# Nanobody mutations against growth inhibitor PemK

Target, growth inhibitor PemK from Actinomycetota: MTTNSPRPFEVWRLEFVYEDQPKVSKVRPAIVAVVDHDKDTALVAKVTGHGPRPEFPGEVRIVDWQQAGLTKPSTARCSKTMTVPLAAFDNASRYGPLSKEDARAVEQALRDLGAIL

Starting nanobody (VHH), numbered sequentially along the chain: QVQLQESGGGLVQPGGSLRLSCAASGLTFSNADLSWYRQAPGKERELVATTLSNYDRKQYADSVKGRFTISRDNAKNTVSLQMNSLKPEDTAVYYCNLYRDTFFTERDYWGQGTQVTVSS

All structures and binding effects were computed predictions, not measurements.

Step 1. S35N and F103W. Binder S35 grazed target F56, while F103 in CDR3 lay among target F16, V44, A45, K46, K80, T81 and M82. Predicted outcome: about the same affinity, so the start remained the baseline. N35 rested on target F56 and W103 added A30, but binder D33 and R100 lost salt bridges, perhaps cancelling the extra packing.

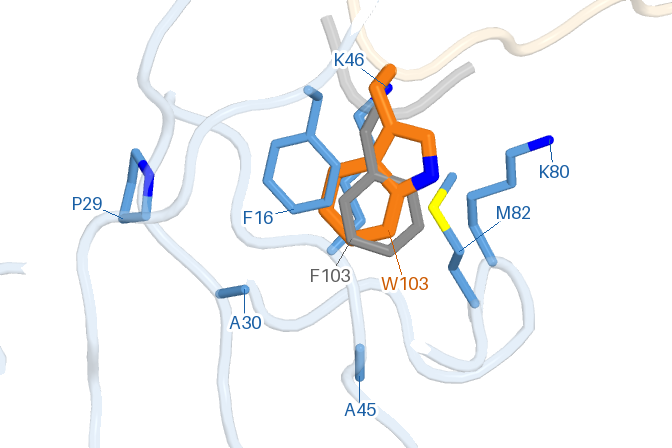
F103W near target F16, A30 and M82, with the old side chain gray, the new one orange and target residues blue. Throughout, dashed lines are the polar contacts of just the one model drawn; some don't hold up in repeat predictions, and the text doesn't count them.

Step 2. N31L and N54Q. N31 in CDR1 hydrogen-bonded to target E19, and N54 in CDR2 to the target's S79 backbone. The pair likely made a tighter binder and became the baseline. L31 lay against target E19, while Q54 met target K80 and hydrogen-bonded to T81 at both backbone and side chain. Glutamine's longer reach may have helped, though neither mutation was tested alone.

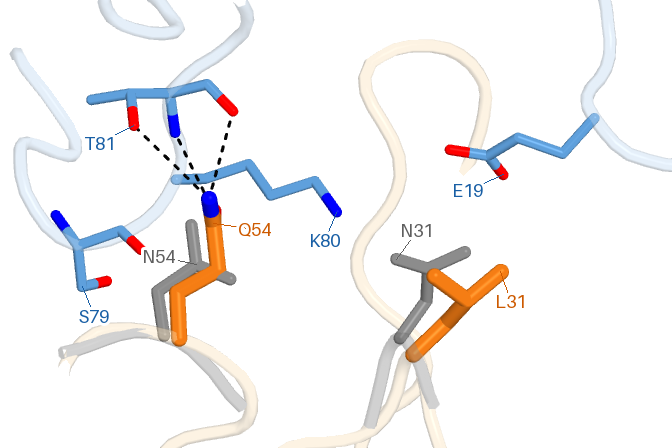
N54Q and N31L with target E19, S79, K80 and T81.

Step 3. Y55D and F103W. Y55 in CDR2 covered target S79, T81 and L113 through A115 and hydrogen-bonded to T81; F103 occupied the target's F16/M82 pocket. The pair seemed to leave predicted affinity far lower, and no reliable pose emerged. Since W103 had been tolerated in step 1, losing the tyrosine was the likelier cause.

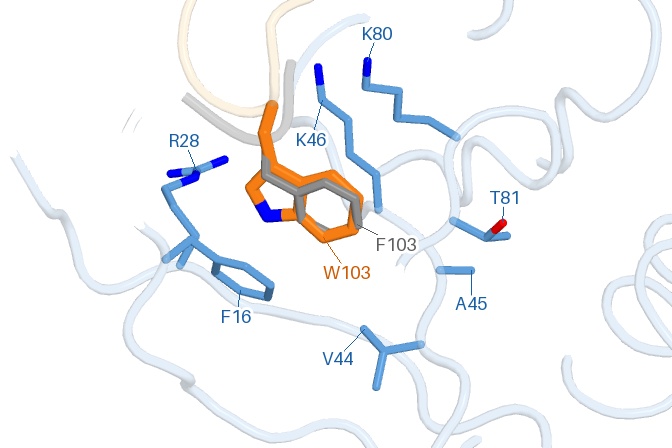
F103W among target F16, V44, K46 and K80.

Step 4. T102S and F103Y. The backbone of binder T102 hydrogen-bonded to target K46, beside the pocket holding F103. Predicted classification: strongly affinity-reducing. The binder could not be placed with confidence. A hydroxyl in that largely nonpolar pocket may have been costly, or serine may have loosened the loop.

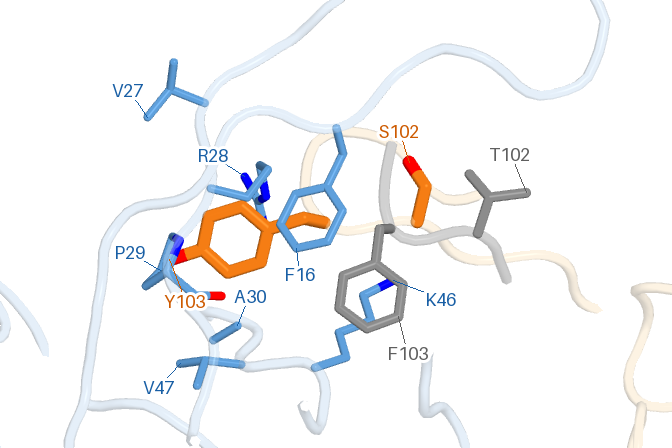
F103Y and T102S, laid onto the baseline pose, near target F16, A30 and K46.

Step 5. T50L and Y55D. T50 in CDR2 touched target F56, and Y55 spanned the target's T81/L113 patch. With both mutations in place, the target was predicted to be engaged far worse than by the baseline. L50 retained target F56, but D55 only brushed L113. New salt bridges from binder D33 and D101 apparently could not make up for the missing ring.

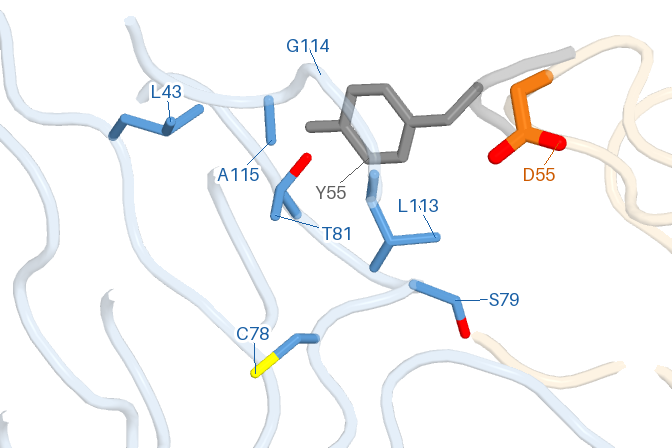
Y55D beside target S79, T81 and L113.

Step 6. Y99E and F104I. In CDR3, Y99 leaned on target R53 and hydrogen-bonded to R77; F104 touched target F16, Y18 and V24 through K26. Predicted outcome: a gain of affinity, and both were carried forward. E99 formed salt bridges with both arginines, plausibly suiting this basic patch better. I104 traded target V24 and S25 for R28. Binder D33 also gained a bridge to target K80, and binder T105 reached target Y18, so the gain could have had several sources.

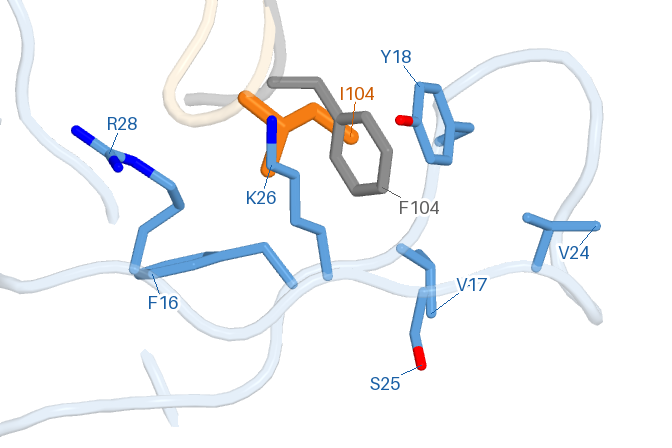
F104I near target F16, Y18, K26 and R28.

Step 7. F29L and T105I. F29 in CDR1 had no lasting target contact, and T105 rested on target Y18. The pair was predicted to make a tighter binder and became the baseline. L29 stayed off the target, I105 kept the Y18 contact, and binder D101 gained a salt bridge to target R53. Nonpolar isoleucine may have suited the aromatic ring better, though an indirect effect of L29 was possible.

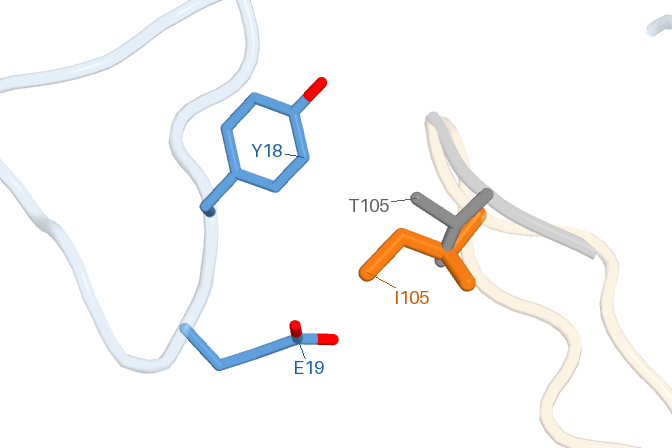
T105I beside target Y18 and E19.

Step 8. R57I and I104F. R57 in CDR2 lay against target P57 and L113; I104 touched target F16, V17, Y18, K26 and R28. Modelled affinity appeared to end up lower. I57 kept both contacts, but F104 exchanged target F16, V17 and R28 for V24 and S25, and binder E99 lost its bridge to target R77. The ring may have fitted less well, or the arginine may have been missed.

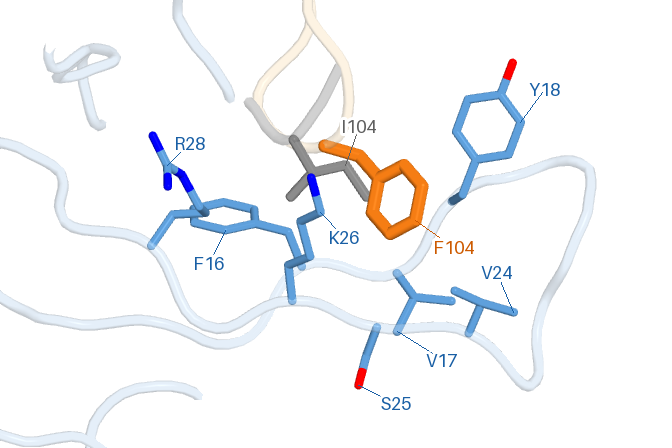
I104F with target F16, Y18, V24 and K26.

Step 9. A32Y and K58T. Neither A32 in CDR1 nor K58 in CDR2 touched the target consistently. Predicted classification: roughly affinity-neutral, and the baseline stood. The new side chains also stayed clear, probably explaining the small effect, although contacts elsewhere were both gained and lost.

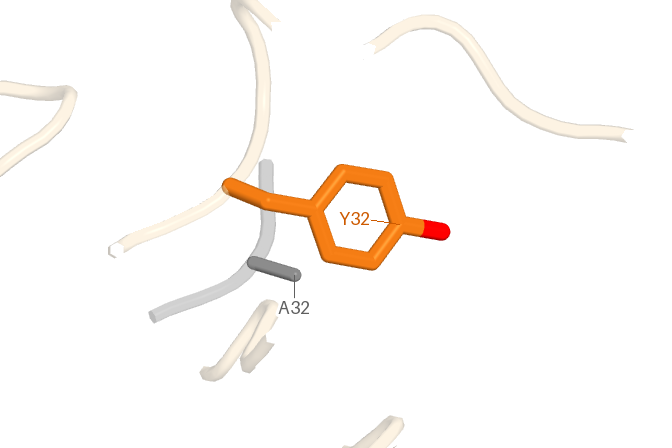
A32Y, with no target residue near enough to draw.

Step 10. R57V and R107E. R57 contacted target P57 and L113, while R107 in CDR3 had no regular partner on the target. With these in place, modelled engagement was worse than the baseline's. V57 kept both contacts and E107 made none. Binder T50 left target F56, while other CDR2 residues gained contacts. These shifts did not clearly explain the loss.

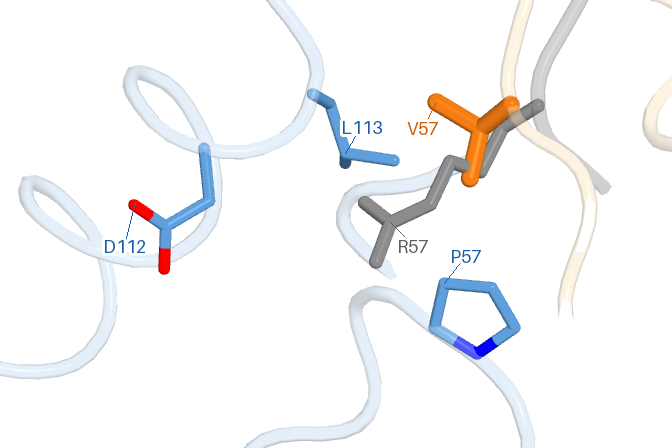
R57V near target P57, D112 and L113.

Step 11. D33F and E106S. D33 in CDR1 formed salt bridges with target R53 and K80. E106 in CDR3 bridged target K46 and R77 and hydrogen-bonded to T48 and H50. Predicted outcome: a large loss of affinity. No dependable complex was obtained, plausibly because two acids facing a basic surface were removed together.

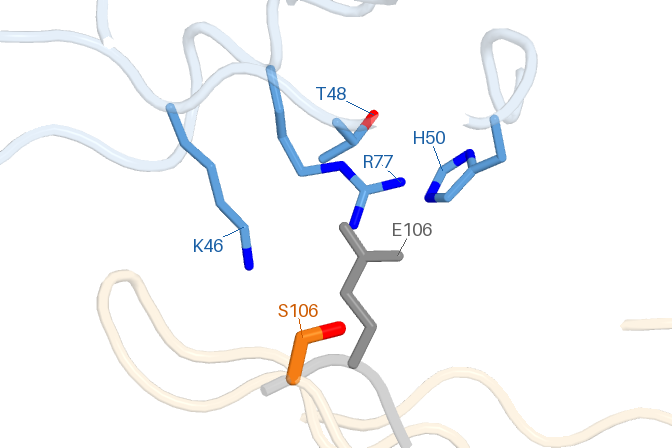
E106S with target K46, T48, H50 and R77.

Step 12. I104F and E106D. I104 sat against target F16 through Y18, K26 and R28, and E106 held target K46, T48, H50 and R77. The pair likely made a looser binder than the baseline. F104 gained target M82 but lost K26 and R28, while D106 kept only the hydrogen bond to target H50. Aspartate preserved the charge but seemed too short for the salt bridges.

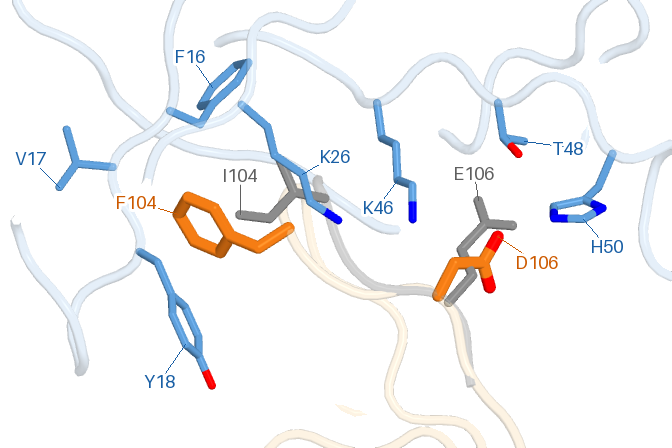
I104F and E106D with target F16, Y18, K46 and H50.

Step 13. T50R and Y55L. T50 rested on target F56, and Y55 on the target's T81/L113 patch. It seemed that the pair left computed affinity much lower. The pose was uncertain. Leucine lacked tyrosine's flat ring and hydroxyl, and arginine brought bulk and charge, so either could have been responsible.

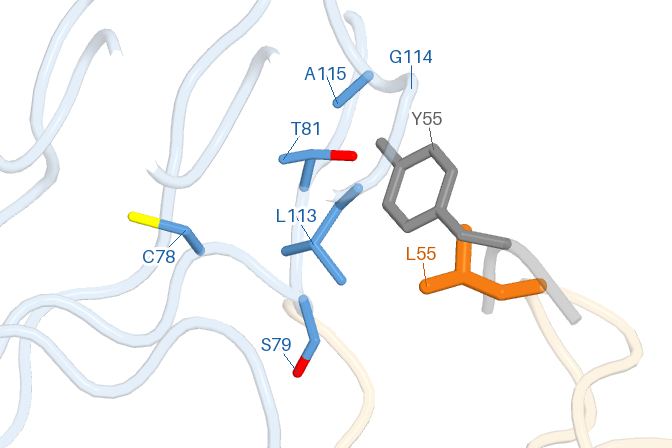
Y55L near target S79, T81 and L113.

Step 14. Q54T and Y55Q. Both original residues hydrogen-bonded to target T81, with Y55 also covering target L113 through A115. Predicted classification: strongly affinity-reducing. No trustworthy pose was found. Threonine may have lacked the reach, and glutamine the broad aromatic face, of the residues they replaced.

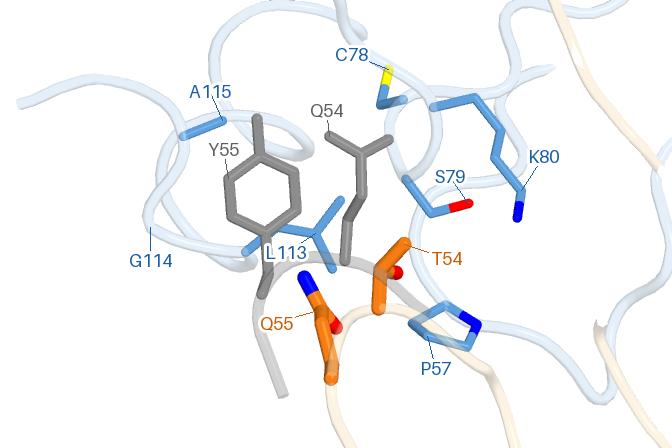
Y55Q and Q54T near target S79, K80 and L113.

Step 15. Q54G and E106D. Q54 bonded to target T81, and E106 to target K46, T48, H50 and R77. With this pair in place, predicted engagement fell far below the baseline's, and the binding mode was unresolved. Glycine's missing side chain and added flexibility may have compounded the short reach of D106 suggested by step 12.

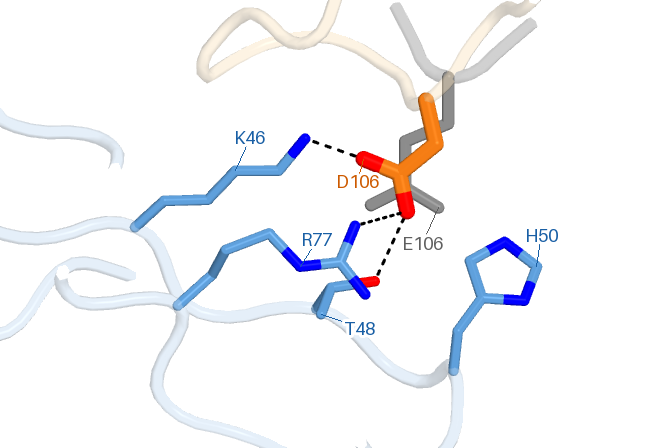
E106D among target K46, T48, H50 and R77.

Step 16. Q54L and Y55F. Q54 and Y55 shared target T81 as a hydrogen-bond partner. Predicted outcome: a steep loss of affinity, without a credible pose. A ring remained, but neither new side chain could hydrogen-bond, suggesting that nonpolar bulk alone was insufficient here.

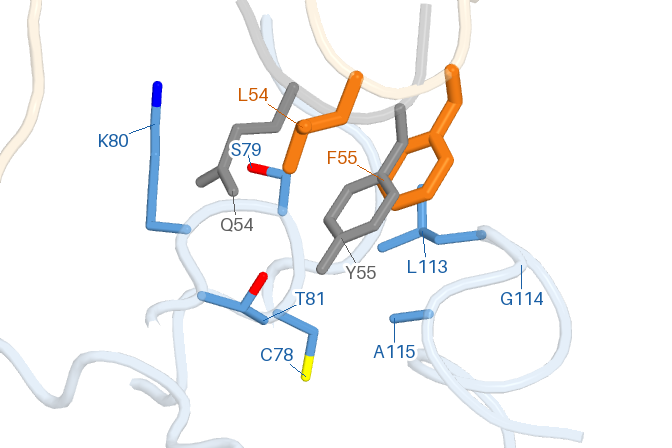
Y55F and Q54L with target K80, T81 and L113.

Step 17. D33S and Y55W. D33 paired with target R53 and K80, and Y55 lay across the target's T81/L113 patch. The mutations likely made a far looser binder than the baseline. Its placement was unreliable. The lost charge, a larger ring without the hydroxyl, or both could have been the cause.

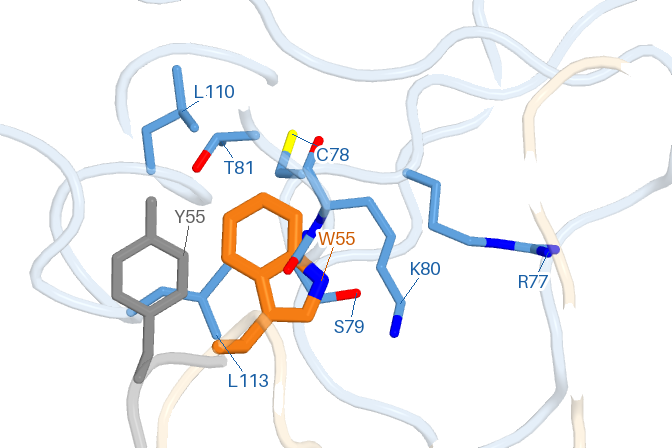
Y55W, laid onto the baseline pose, near target S79, T81 and L113.

The best design was the baseline from step 7, carrying F29L, N31L, N54Q, Y99E, F104I and T105I. It had a confidently modelled interface and was predicted to bind far better than the start.

Final sequence: QVQLQESGGGLVQPGGSLRLSCAASGLTLSLADLSWYRQAPGKERELVATTLSQYDRKQYADSVKGRFTISRDNAKNTVSLQMNSLKPEDTAVYYCNLERDTFIIERDYWGQGTQVTVSS

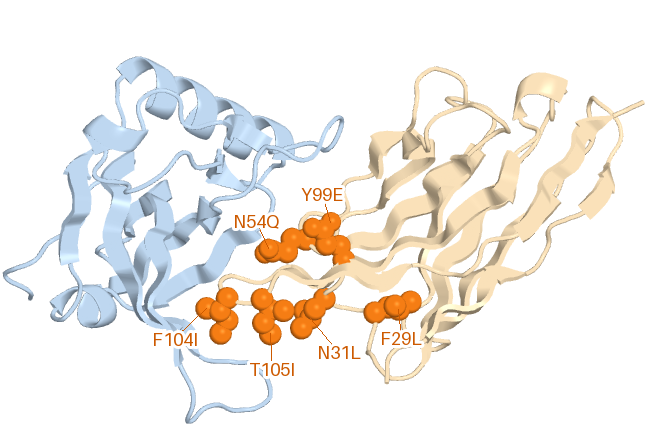
The whole final complex, with the target pale blue, the binder pale orange and side chains that differ from the start as orange spheres.

The predictions favored a binder that met PemK's basic K46, R53, R77 and K80 with acids, namely binder D33, E99, D101 and E106, with glutamate's length apparently useful at 106. In CDR2 they favored Q54 and Y55 hydrogen-bonding to target T81, with the tyrosine ring against target L113 through A115. In CDR3 they favored nonpolar packing, with F103 in the target's F16/M82 pocket, where tryptophan also seemed tolerable, and I104 and I105 against target Y18.

They weighed most consistently against replacing binder Y55, as every variant lacking it fared far worse. Pairs that removed D33, shortened E106, replaced Q54 or R57, restored F104, or combined S102 with Y103 were also disfavored. Because mutations always came in pairs, these preferences for single positions remained inferences.